Designing a minibinder for a DinB family protein

The target is a DinB family protein from Flavobacteriaceae.

Target sequence: MLKQATNQNLEYLEDILNQLNDDQFSRSLEILSKSTIGMHVRHILEFYTCLINAVKRNDVVDYDSRVRDTSLESSTLNCLNTIQNISEFLDGVNEDIDMKLRVNYALASNKEGDETITINTSLHRELQYNIEHAVHHLAIIKIGIRSLEDSFNLDENFGVAASTIRNKNACAQ

Starting minibinder: SNAASTYKGIDISPLIDAFEAEGYTPFFIRHMLRDQAEAMDLDPREIAEFMEIVDELLAERAQ

Every structure here is a computed model of the binder with its target, and every outcome is a prediction drawn from those models rather than a measurement.

What happens if the binder takes M40Y and P44R? Its M40, in helix 2, rests against target S33, while its P44, in helix 3, has no lasting contact.

Result: Predicted affinity is higher, and this design becomes the running best. Y40 hydrogen-bonds to the backbone of target S33 and leans on S35, while R44 forms a salt bridge with target D64. Either polar link could help, but the changes come together and the binder also shifts position.

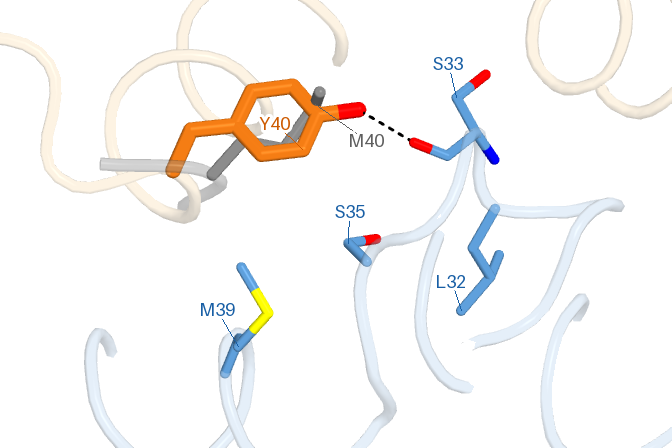
M40Y beside target S33 and S35, with the old side chain gray, the new one orange and target residues blue. In every panel, a dashed line is a polar contact in that particular model; the description keeps to bonds found in a majority of the models.

What about D35G with Q36N in helix 2? Binder D35 hydrogen-bonds to target H136 and touches H137. Binder Q36 hydrogen-bonds to target S35, H40 and the L32 backbone.

Result: The design ranks far lower than the running best. G35 only grazes the target, and N36 keeps the bonds to S35 and H40 but loses the one to L32. Shortening either side chain may be responsible.

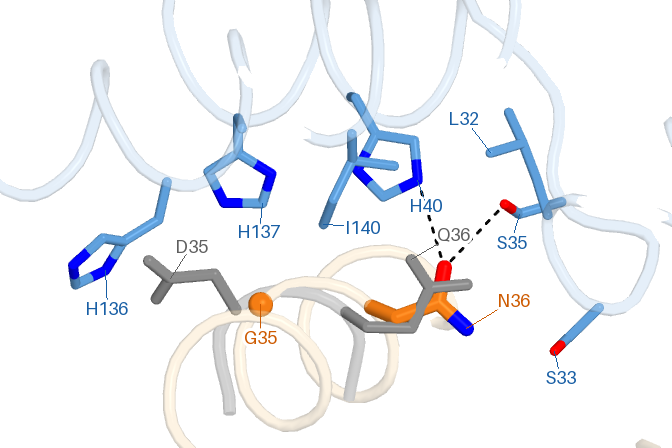
D35G and Q36N near target L32, S35, H40, H136 and H137.

How does D35L fare alone, putting leucine where aspartate meets target H136 and H137?

Result: The predicted effect is negative, so D35 stays. Leucine touches both histidines but cannot hydrogen-bond through its side chain, and binder E38 loses its bond to target H133. The branched side chain may disturb its neighbors.

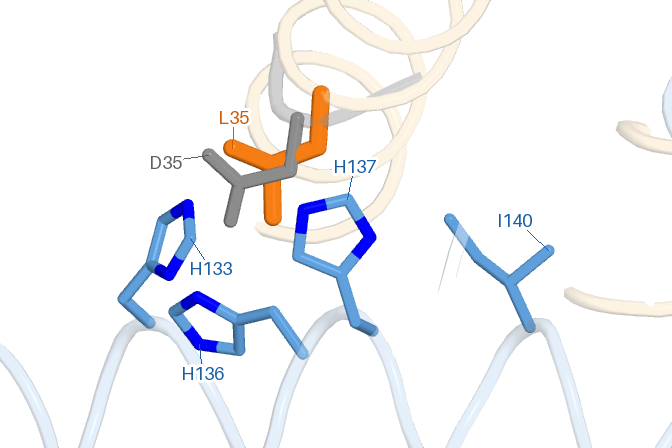
D35L among target H133, H136, H137 and I140.

And if D35L comes with I12L, at a helix 1 position that only brushes target S33?

Result: The pair is predicted to be neutral and is not kept. L12 remains marginal and L35 again meets the target histidines, this time with binder E38 keeping its bond. The contacts do not explain how I12L offsets the cost.

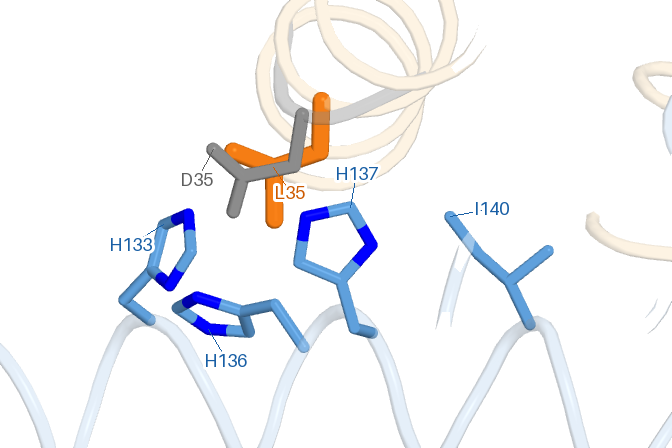
D35L in the paired design, with target H133, H136, H137 and I140.

What do D35H and Y40W do? They replace the binder aspartate bonded to target H136 and the tyrosine bonded to the target S33 backbone.

Result: Together they are predicted to weaken binding, and both are dropped. H35 and W40 still touch those partners, but without the hydrogen bonds, and the backbone of binder D11 loses its bond to target S33. These polar losses may account for the decline.

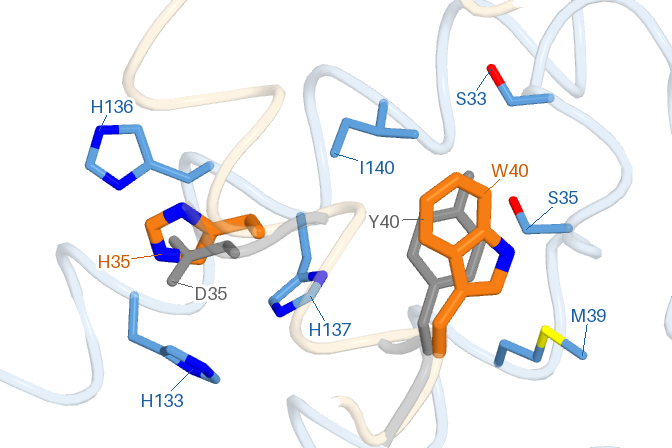
D35H and Y40W with target S33, S35, H136 and H137.

Suppose helix 2 takes E38K and A39K: what follows? Binder E38 hydrogen-bonds to target H133 and, through its own backbone, to H43. Binder A39 sits against target H40.

Result: The predicted effect is strongly negative. The binder can no longer be placed reliably, so its new contacts are unknown. Reversed charge at 38 and extra bulk at 39 are both plausible causes.

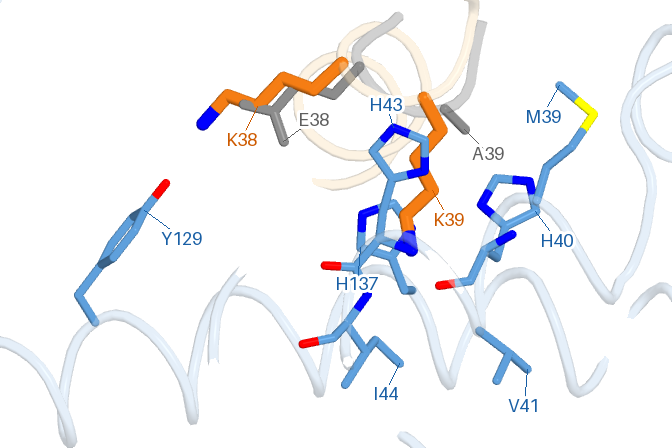
E38K and A39K laid onto the earlier design's pose, near target M39, H40, H43 and H137.

What does Q36I do, given that the binder's glutamine hydrogen-bonds to target L32, S35 and H40?

Result: Predicted affinity is much lower, and Q36 stays. Isoleucine lies against target H40 and I140 but makes none of those bonds. This isolated change suggests that hydrophobic contact cannot replace the amide's polar network.

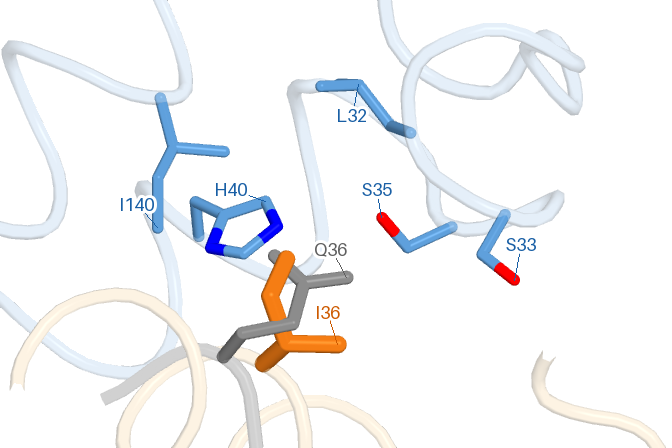
Q36I near target L32, S35, H40 and I140.

How about L15E with E52D? Binder L15, in helix 1, touches target L32, while binder E52, in helix 3, has no regular partner.

Result: This design ranks far lower. E15 contacts target I31 and L32 and hydrogen-bonds to S33, while D52 stays unengaged. Binder Q36 loses its bonds to target S35 and H40. A charge beside hydrophobic residues is the likelier cause, though it is not tested alone.

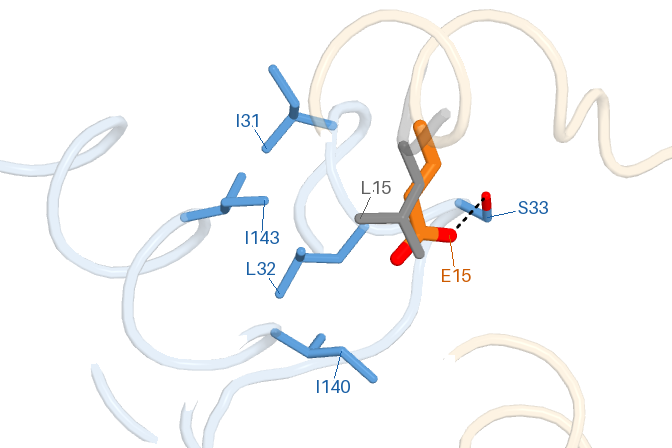
L15E beside target I31, L32 and S33.

What if D35A leaves a methyl group where the binder's aspartate bonds to target H136 and touches H137?

Result: The change is predicted to be beneficial and joins the running best. A35 still touches both histidines, binder F19 and M32 gain contact with target A139, and M32 also reaches target I140. A small side chain may let the surrounding hydrophobic surfaces settle together, outweighing the lost hydrogen bond.

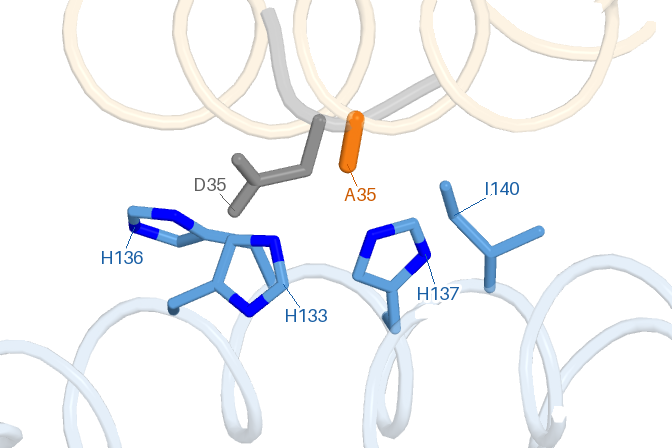
D35A among target H133, H136, H137 and I140.

What comes of A39L, which enlarges the binder alanine facing target H40?

Result: Predicted affinity is lower, so alanine remains. L39 spreads across target M39, H40 and H43, but binder D41 loses its salt bridge to target R42 and its hydrogen bond to H43. The added bulk probably displaces more useful contacts.

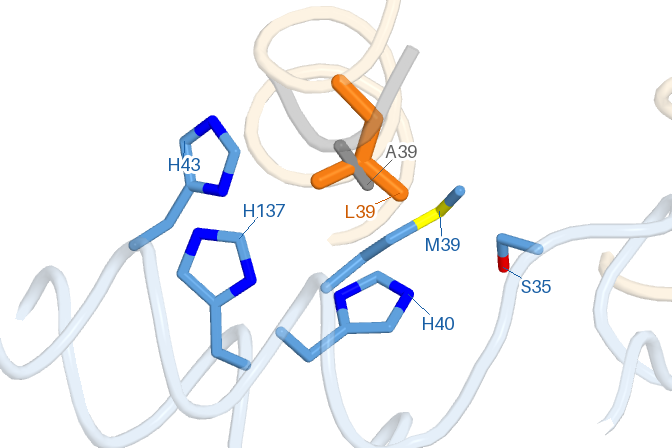
A39L against target M39, H40 and H43.

How do Q36N and A39G fare together? Both original binder residues meet target H40, and the glutamine also bonds to target S35 and the L32 backbone.

Result: The pair is predicted to be strongly deleterious. N36 again misses target L32, and G39 scarcely reaches the surface. Both designs containing N36 fall sharply, which suggests that glutamine's length matters, although each also introduces a glycine that could loosen the helix.

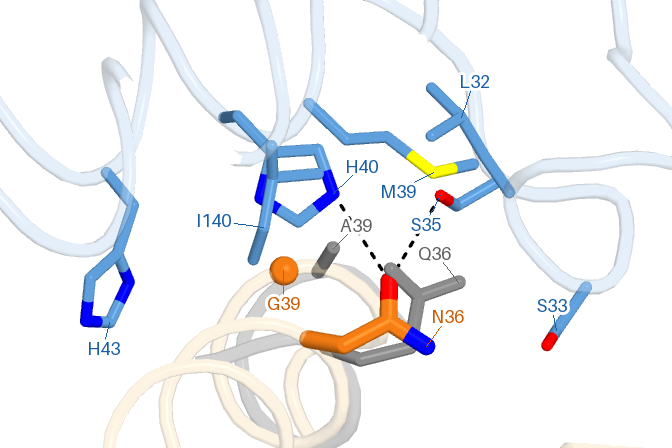
Q36N and A39G near target L32, S35, M39 and H40.

What would you expect from A18E with E38D? Binder A18, in helix 1, touches target I31 and I143. Binder E38 now lies against target H43 and F47 and hydrogen-bonds to H133 and H137.

Result: The changes are predicted to weaken binding greatly. D38 keeps its contact with target H43 but loses F47, H133 and H137, while E18 puts a charge against the target isoleucines. Either the shorter reach or the poorly matched charge could be to blame.

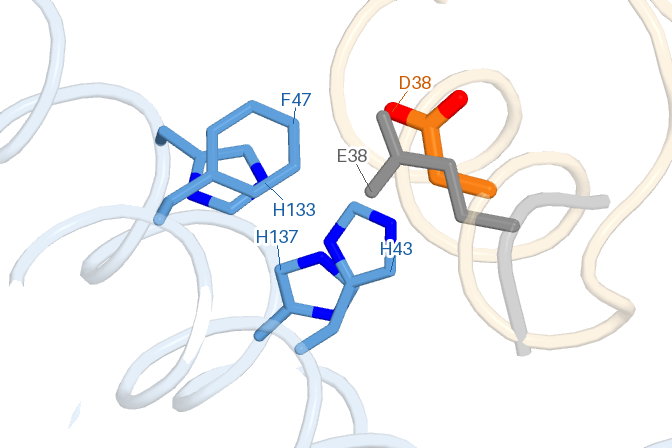
E38D with target H43, F47, H133 and H137.

What about D11T and A39N? Binder D11, in a loop, bonds through its backbone to target S33, and binder A39 rests on target H40.

Result: The design ranks lower and is set aside. T11 preserves the backbone bond, and N39 touches target M39 and hydrogen-bonds to H40. Yet binder D41 loses its salt bridge to target R42, as it does with leucine at 39, again suggesting limited room.

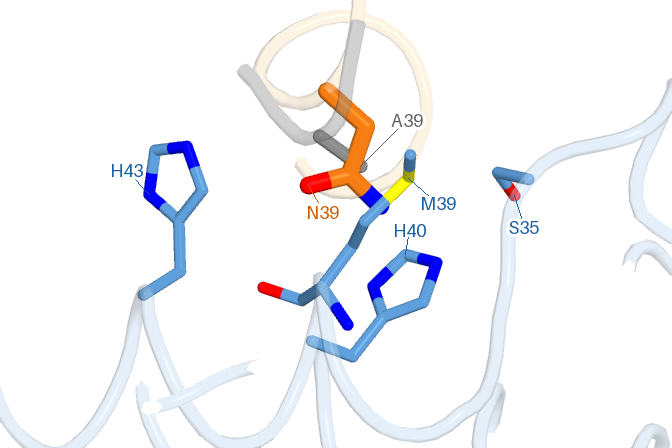
A39N near target S35, M39, H40 and H43.

Where do A18F and Y24D lead? Binder A18 contacts target I31 and I143, while binder Y24, in a loop, only skims target A139 and R166.

Result: Predicted affinity is far lower. F18 meets the same isoleucines and D24 has no stable contact. Binder F19 loses target A139 and I140, and binder E22 loses its salt bridge to target R146. The new ring may prop helix 1 away, or losing the tyrosine may unsettle it.

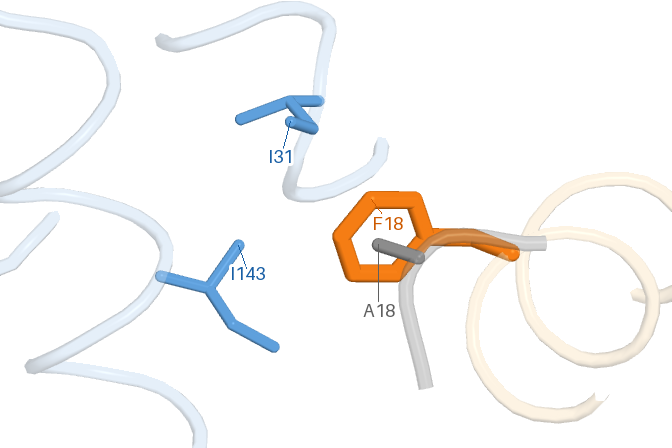
A18F beside target I31 and I143.

How does helix 1 respond to S13A and A18V? Binder S13 has no consistent target contact, and A18 again starts against target I31 and I143.

Result: The predicted effect is positive, and both changes enter the running best. V18 keeps both isoleucines as partners, while A13 stays off the interface. Binder E22 gains contact with target I143, and binder Y24 with target A139. Valine may fill the hydrophobic space better and alanine may steady the helix, but their shares cannot be separated.

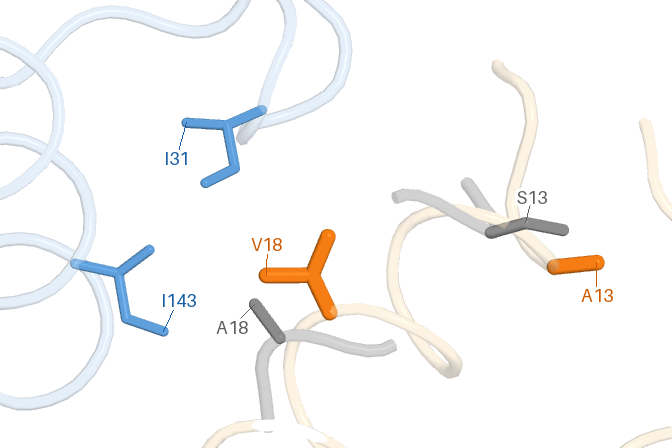
S13A and A18V with target I31 and I143.

What follows from H31D and Y40N? Binder H31, in helix 2, touches target H136. Binder Y40 now bonds to the backbones of target L32 and S33 and leans on S35.

Result: Predicted affinity is about the same, and the running best stands. D31 still touches target H136, while N40 loses the tyrosine's bonds and hardly meets the target. Those bonds may be dispensable, or the change at 31 may compensate.

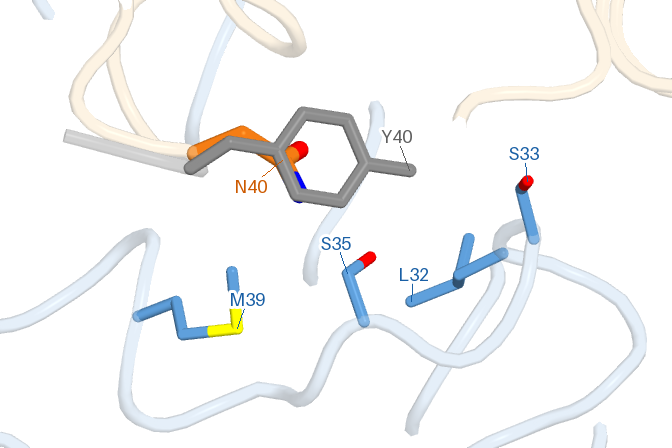
Y40N near target L32, S33, S35 and M39.

What about Y40H with E56R? The first replaces that same tyrosine at target L32, S33 and S35, and the second alters a helix 3 position with no settled contact.

Result: The pair is predicted to be neutral and is not adopted. Binder H40 touches target S35 without the backbone bonds, and R56 finds no partner. This again suggests that the tyrosine's hydrogen bonds are not essential.

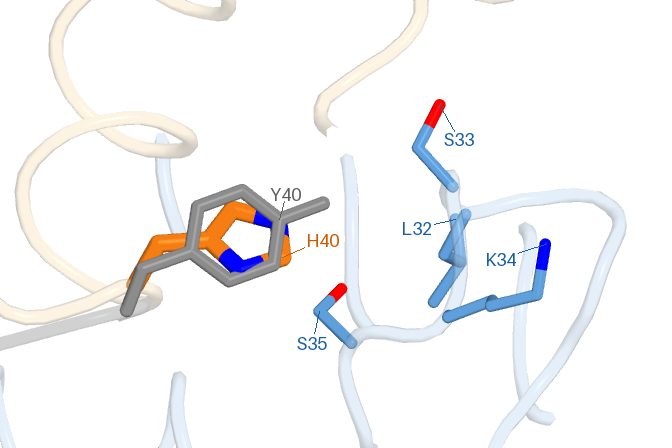
Y40H beside target L32, S33, K34 and S35.

The best design overall carries S13A, A18V, D35A, M40Y and P44R. It ranks far higher than the start, and its interface is modeled with confidence.

Final sequence: SNAASTYKGIDIAPLIDVFEAEGYTPFFIRHMLRAQAEAYDLDRREIAEFMEIVDELLAERAQ

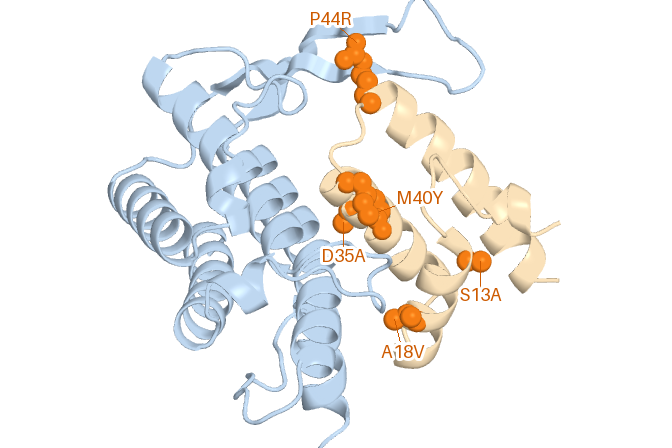
The final complex, with the target pale blue, the binder pale orange and side chains that differ from the start as orange spheres.

So what does this target want from a binder? In helix 2, the predictions favor long polar side chains next to small ones. Glutamine at 36 reaches target S35, H40 and the L32 backbone, and glutamate at 38 reaches target H133 and H137. Alanine is the best residue tried at both 35 and 39, where the helix lies against target histidines.

In helix 1, they favor a hydrophobic face, with L15, a moderately sized V18 and F19 covering target I31, L32, I140 and I143. Salt bridges surround it in the model: binder E22 with target R146, binder D41 with target R42, and binder R44 and R45 with target D114, though none is tested alone. Binder position 40 appears more tolerant, with tyrosine, histidine and asparagine all found in similarly ranked designs.

The predictions argue directly against isoleucine at binder position 36 and leucine at 39. Less certainly, because the evidence comes from paired changes, they also disfavor shortening 36 or 38, glycine at 35 or 39, lysine at 38 and 39, acidic residues at 15, 18 or 24, and a large ring at 18.